# Recognition of Anaplasma ThiS by a helical minibinder

The target, thiamine biosynthesis protein ThiS from Anaplasma: MEDFIDVQINGKSETLNAGCTLSDAIAQCNVREPFAVAVNRVLVTKANYKEHKLKKGDVIDIVYPMQGG

The starting minibinder, 91 residues long: NLAIQRRRREFVYIKAIQFLAIYDQLLDLAKDPKKRGLVADDIEKMGNFIEKAVRILNSGKPISEEQIREVKADAEEARKIHKRVLELKKQ

Co-folded model of the target and the binder:
Amino acid sequence: MEDFIDVQINGKSETLNAGCTLSDAIAQCNVREPFAVAVNRVLVTKANYKEHKLKKGDVIDIVYPMQGG
Amino acid sequence: NLAIQRRRREFVYIKAIQFLAIYDQLLDLAKDPKKRGLVADDIEKMGNFIEKAVRILNSGKPISEEQIREVKADAEEARKIHKRVLELKKQ
Repeated sequence: MEDFIDVQINGKSETLNAGCTLSDAIAQCNVREPFAVAVNRVLVTKANYKEHKLKKGDVIDIVYPMQGG
Repeated sequence: NLAIQRRRREFVYIKAIQFLAIYDQLLDLAKDPKKRGLVADDIEKMGNFIEKAVRILNSGKPISEEQIREVKADAEEARKIHKRVLELKKQ
């Protein structure tokens, strides 16, 4: 029974409470809207952040829209 | 060639996420009745761009030069749409 899980967010290892959602993980990051997110190379819409449970080893990519060049 | 395909997959993957970020901003703008009609076409276009990109990524087939050219063209249109999103946010 793990109390914590390790994930990767934009290439950095992060430790999260077991059972946390993508919304929880994003709140822990120092990111500002607008952005979008993929988990394990699959896009996750904003409406699903609170329902998307994370698991050990998940790879989260947070990407900003069209930054210059 | 595996190196070329890896680069093409990464390009399409990053563009798909960028398209989703613009799409979500458009959906937020559409919550305002005054702006909803102004962004309806943009929402449809961005949705189509996302669907095409995801279909490419999920096809299991090598990504062709033609598909990359198409995603690049969609990205150029997405850039124009994003400028309008930024303008509408100032209103």

The site centred on the target's nonpolar strand residues Ala36, Ala38 and Val63. Target loops added Pro34, Leu43, Pro65 and Met66, while Glu33, Arg41, Lys46 and Asp61 supplied charge. The binder met this surface mainly through helix 1, with a smaller contact from helix 3.

All structures and outcomes here were computed, not measured in an assay. In each round, a script mutated the current lead, the best binder up to that point.

## Round 1: Tyr13Asp and Ile14Glu

In helix 1, Tyr13 lay against target Ala38, Arg41 and Asp61, hydrogen-bonding to the last, while Ile14 grazed target Val63. The predicted outcome was a large loss of binding. No reliable pose emerged. Two new carboxylates near target Asp61 may have been repelled.

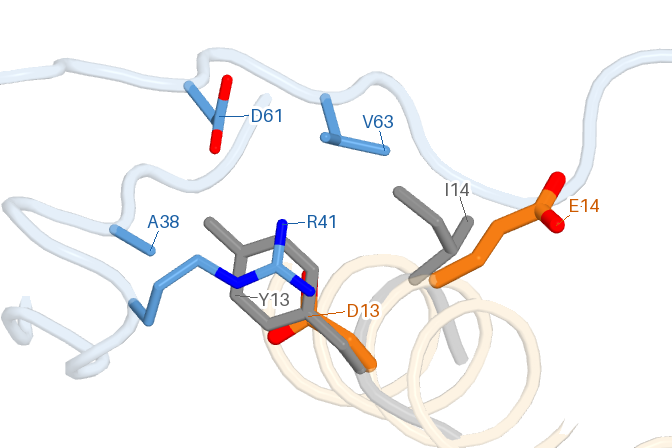
Tyr13Asp and Ile14Glu overlaid on the earlier pose, with old side chains gray, new ones orange, and target Ala38, Arg41, Asp61 and Val63 blue. These views use one predicted model apiece and draw its polar contacts as dashes; the text counts only contacts that most of the models share.

## Round 2: Leu20Tyr

Leu20, further along helix 1, rested on target Ala36 and Leu43. After the mutation, predicted affinity was lower. Tyrosine kept both partners and reached target Thr45. Binder Ile17 replaced Ala16 against target Leu43, and binder Asp24 gained a salt bridge to target Lys46. The larger ring perhaps forced a less favorable fit.

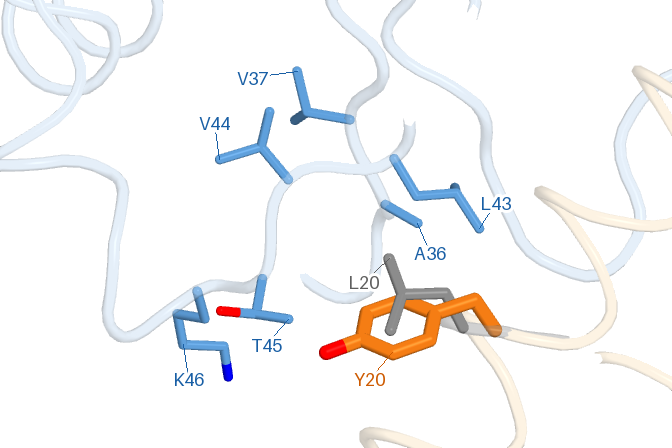
Leu20Tyr beside target Ala36, Leu43 and Thr45.

## Round 3: Gln25Tyr

Gln25 of helix 1 leaned on target Pro34. Its replacement was likely a major setback for modelled binding. The variant had no dependable pose, and the contacts offered no explanation.

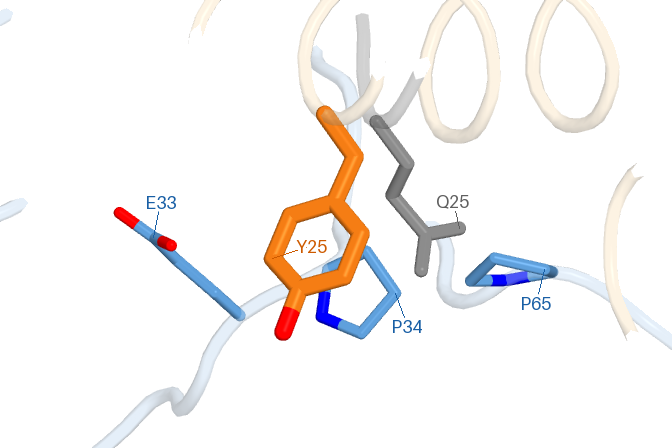
Gln25Tyr with target Glu33, Pro34 and Pro65.

## Round 4: Ile17Val and Asp24Glu

In helix 1, Ile17 covered target Ala36, Ala38 and Val63, and Asp24 brushed target Lys46. Following these mutations, the complex showed severely impaired predicted binding. The binder's placement became uncertain, and either change could have been responsible.

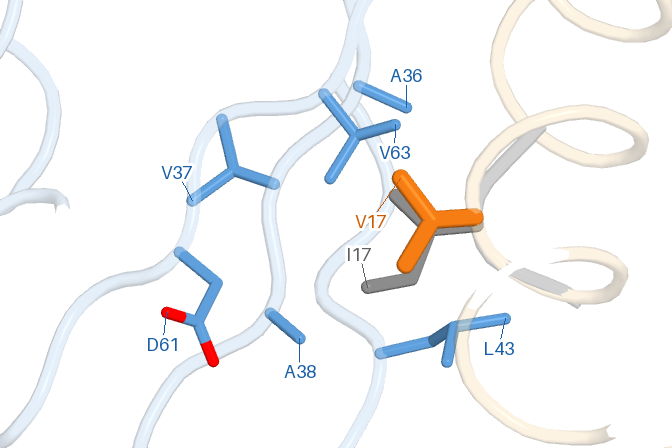
Ile17Val overlaid on the earlier pose, near target Ala36, Ala38 and Val63.

## Round 5: Ile17Val and Gln25Met

This pair altered the side chains over the target's strands and Pro34, respectively. Per the model, it probably lowered affinity sharply. No convincing pose was found, and suspicion fell on the valine shared with round 4.

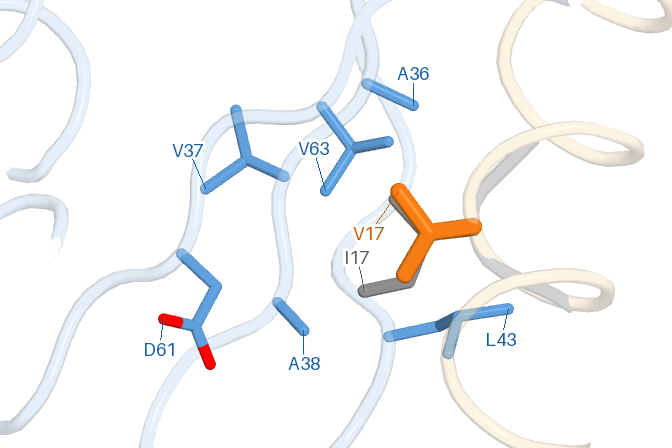
Ile17Val superimposed on the earlier pose, facing target Ala36, Ala38 and Val63.

## Round 6: Tyr13Gln and Lys15Arg

Tyr13 hydrogen-bonded to target Asp61, whereas nearby binder Lys15 had no steady partner. The computed outcome was a steep loss of binding. The pose was unresolved, but losing the ring seemed the likelier cause.

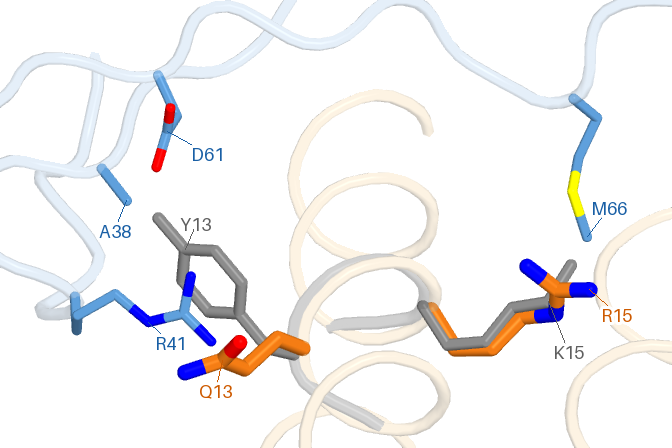
Tyr13Gln and Lys15Arg overlaid on the earlier pose, with target Ala38, Arg41, Asp61 and Met66.

## Round 7: Tyr13Phe

This mutation kept the ring that met target Ala38, Arg41 and Asp61 but deleted its hydroxyl. Afterward, predicted affinity was much lower. No trustworthy pose remained, suggesting that the hydrogen bond to target Asp61 was an important anchor.

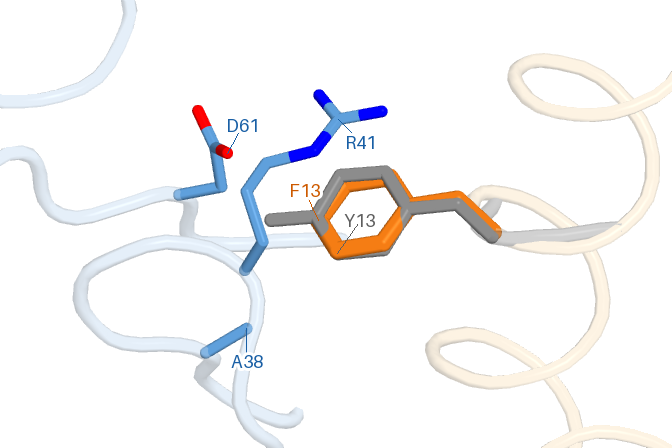
Tyr13Phe laid onto the earlier pose, beside target Ala38, Arg41 and Asp61.

## Round 8: Ile22Ser and Gln25Arg

Ile22 of helix 1 skimmed target Pro65 and Met66, and Gln25 met target Pro34. The pair was likely a serious setback for predicted binding. The binder could not be placed reliably. Added polarity may have suited these nonpolar loop residues poorly.

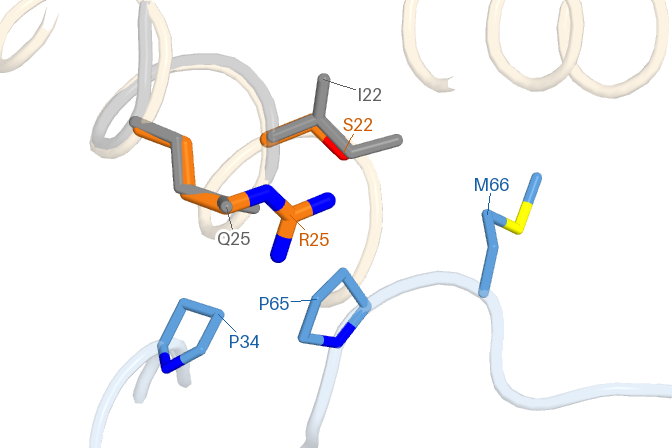
Ile22Ser and Gln25Arg overlaid on the earlier pose, with target Pro34, Pro65 and Met66.

## Round 9: Ile17Val

Ile17, over target Ala36, Ala38 and Val63, was now shortened alone. Following the mutation, the modelled complex showed greatly impaired binding. It lacked a clear pose. The target's small alanines probably required isoleucine's full reach, which could also account for rounds 4 and 5.

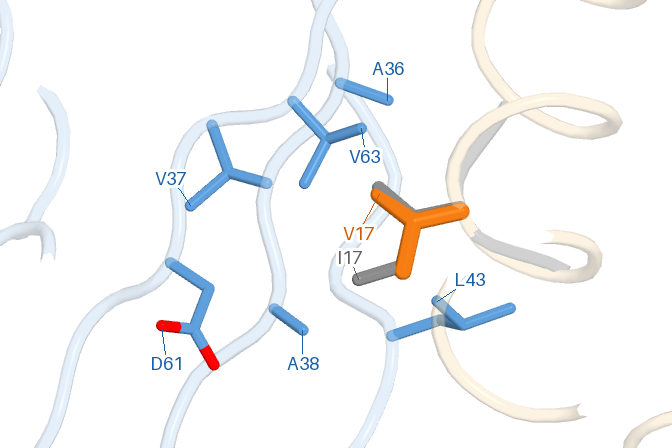
Ile17Val against target Ala36, Ala38 and Val63.

## Round 10: His82Phe

His82, in helix 3, sat against target Pro65 and Met66. Per the model, the mutation probably boosted affinity greatly. Phenylalanine kept both contacts and added target Pro34. Its nonpolar ring plausibly matched proline and methionine better than the polar imidazole had. This variant became the current lead.

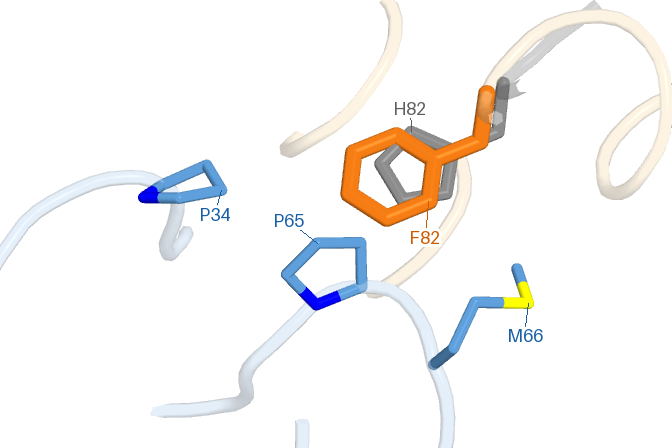
His82Phe among target Pro34, Pro65 and Met66.

## Round 11: Leu20Pro and Asp24Glu

In the current lead, Leu20 touched target Ala36, Leu43 and Thr45, and Asp24 lay against target Lys46. The predicted outcome was a heavy loss of binding. No credible pose emerged. Proline, lacking a backbone amide hydrogen, may have disrupted helix 1, although its effect was not isolated.

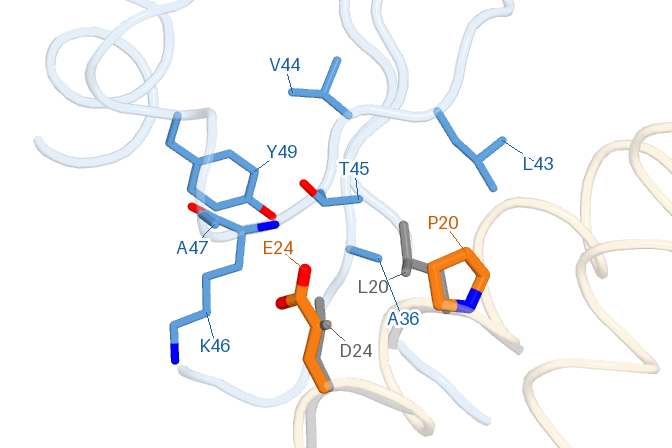
Leu20Pro and Asp24Glu overlaid on the earlier pose, near target Ala36, Leu43 and Lys46.

## Round 12: Glu10Met and Ile50Val

Glu10 of helix 1 formed a salt bridge with target Arg41, and Ile50 of helix 2 grazed target Leu43. After both mutations, computed affinity was far lower. Val50 kept its marginal contact, while Met10 merely brushed the arginine. The lost charge pair was the more plausible cause.

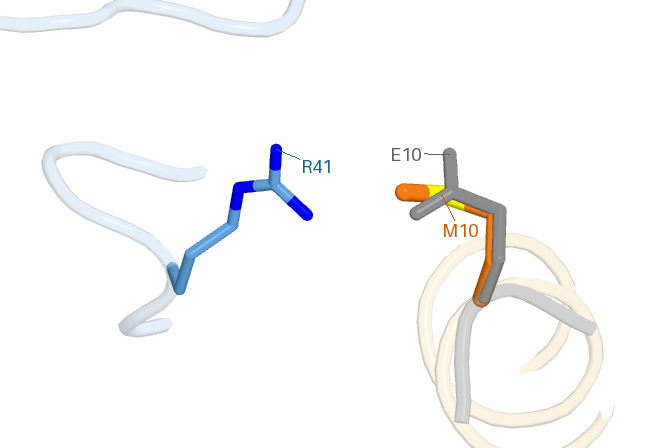
Glu10Met beside target Arg41.

## Round 13: Tyr13Gln

Tyr13, against target Ala38, Arg41 and Asp61, was the only residue changed. The mutation was likely a severe setback for predicted binding. The pose was again uncertain. Glutamine can donate hydrogen bonds, but presumably lacked tyrosine's reach and flat packing surface.

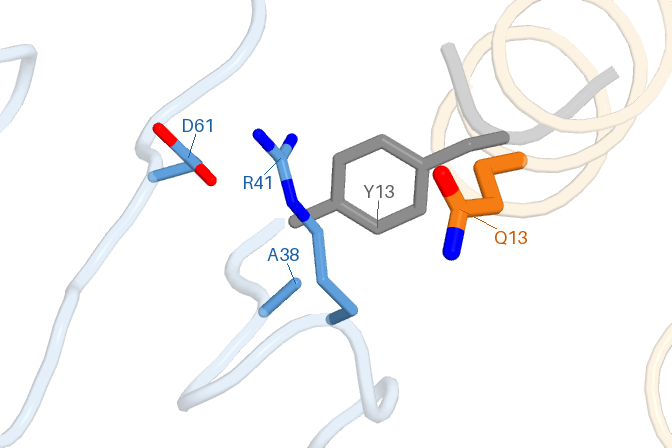
Tyr13Gln with target Ala38, Arg41 and Asp61.

## Round 14: Gln25Phe and Glu51Asp

Gln25 touched target Pro34, while Glu51 of helix 2 made no lasting target contact. Following these mutations, the complex showed improved predicted binding. Phe25 stayed on the proline, and Asp51 found no steady partner. Ring-to-ring packing may have helped, but neither mutation could be credited alone. Both entered the current lead.

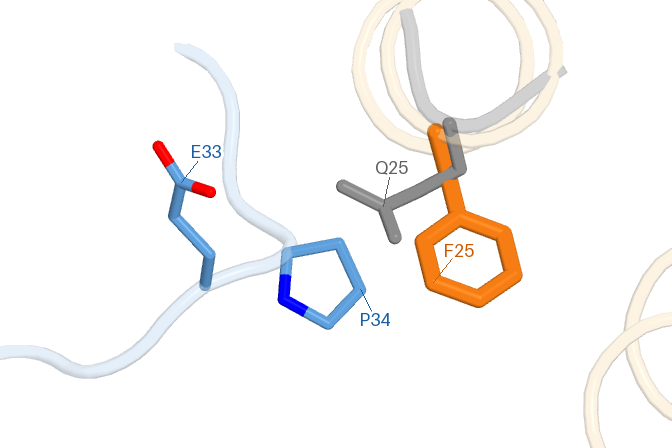
Gln25Phe beside target Glu33 and Pro34.

## Round 15: Asp24Gln

Asp24 now only just reached target Lys46. Per the model, the mutation probably raised affinity. Gln24 lay along that lysine and hydrogen-bonded to the target backbone at Phe35 and Lys46. The likely advantage was a longer side chain whose amide could both donate and accept hydrogen bonds. It was carried forward.

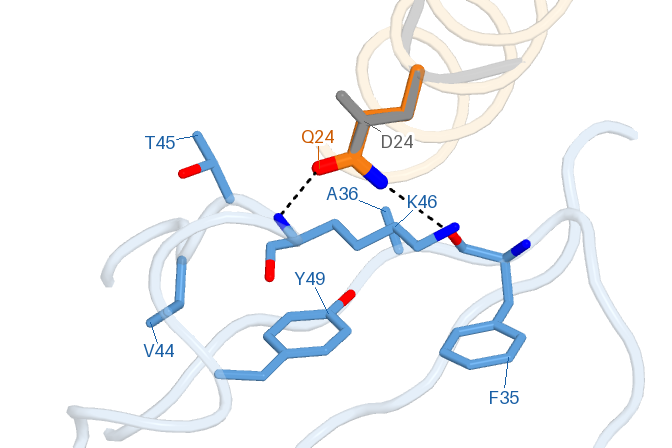
Asp24Gln with target Phe35, Ala36 and Lys46.

## Round 16: Lys15Arg

Lys15 lightly touched Gln67 and Gly69 in the target's tail. The predicted outcome was no real change in binding. Arginine grazed only the glycine, and keeping the charge at this peripheral position apparently disturbed little. The current lead retained lysine.

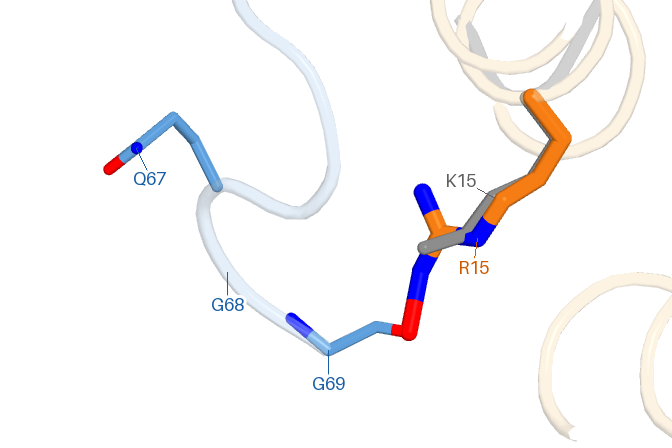
Lys15Arg near target Gln67, Gly68 and Gly69.

## Round 17: Phe25Gln

Phe25, on target Pro34, reverted to its original residue. Afterward, predicted affinity was about the same. Glutamine held the same contact, so the ring seemed dispensable here, leaving the gain in round 14 unexplained. The current lead kept phenylalanine.

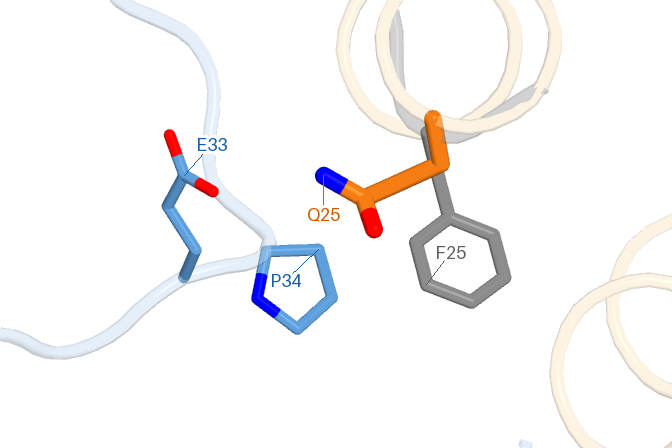
Phe25Gln beside target Glu33 and Pro34.

## Round 18: Tyr13Asp

Tyr13 still engaged target Ala38, Arg41 and Asp61. Its replacement was likely a major setback for computed binding. Asp13 formed a salt bridge with target Arg41, but the tyrosine's packing and hydrogen bond vanished. Binder Glu10 lost its own bridge to that arginine, and Gln24 its packing against target Lys46. One charge pair had apparently just displaced another.

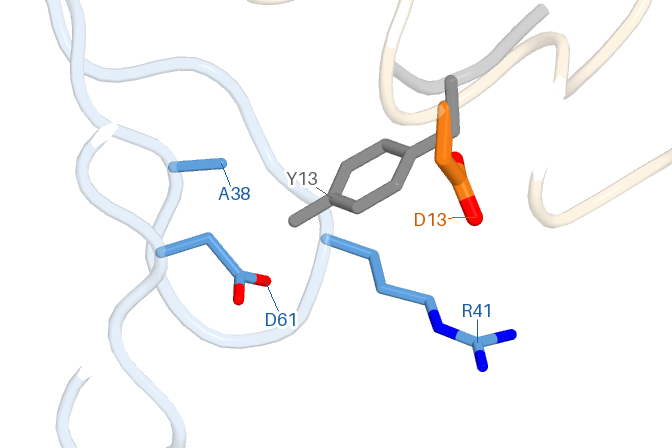
Tyr13Asp with target Ala38, Arg41 and Asp61.

## Round 19: Ile17Phe and Ala21Ile

Ile17 covered target Ala36, Ala38, Leu43 and Val63, and Ala21, a helical turn away, fitted against target Phe35, Ala36 and Pro65. Following these mutations, the complex showed badly impaired predicted binding. No reliable pose survived, perhaps because the added bulk held helix 1 off the target.

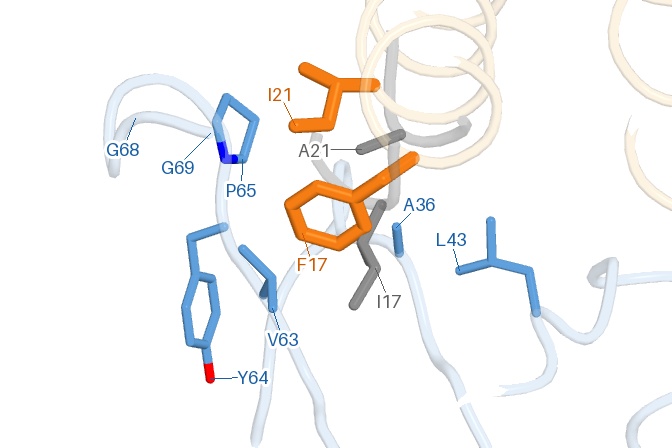
Ile17Phe and Ala21Ile near target Ala36, Leu43, Val63 and Pro65.

## The resulting design

The best design came from round 15 and carried Asp24Gln, Gln25Phe, Glu51Asp and His82Phe. Its predicted binding was far better than that of the starting design, and its interface was modelled with confidence.

Its sequence: NLAIQRRRREFVYIKAIQFLAIYQFLLDLAKDPKKRGLVADDIEKMGNFIDKAVRILNSGKPISEEQIREVKADAEEARKIFKRVLELKKQ

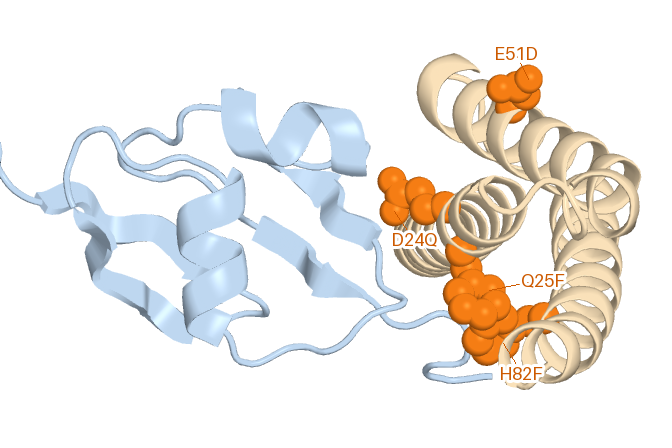
The final complex, with the target pale blue, the binder pale orange and the mutated side chains as orange spheres.

## What the target wanted from a binder

The predictions favored a closely fitted nonpolar face on helix 1, with Ile17, Leu20 and a small Ala21 around target Ala36. On helix 3, they favored a nonpolar aromatic ring, Phe82, against target Pro34, Pro65 and Met66.

Around this core they favored specific polar partners: Tyr13, with both ring and hydroxyl, for target Asp61, the Gln24 amide for the target backbone, and probably acidic Glu10 for target Arg41. Binder Asp28 kept a salt bridge to target Lys46 but was never varied. In the final design, binder position 15 tolerated lysine or arginine, and position 25 glutamine or phenylalanine.

The predictions disfavored replacing binder Tyr13, shortening Ile17 and, in the starting design, placing tyrosine at position 20 or 25. On the evidence of paired mutations only, they also argued against proline within helix 1 and extra bulk at binder positions 17 and 21.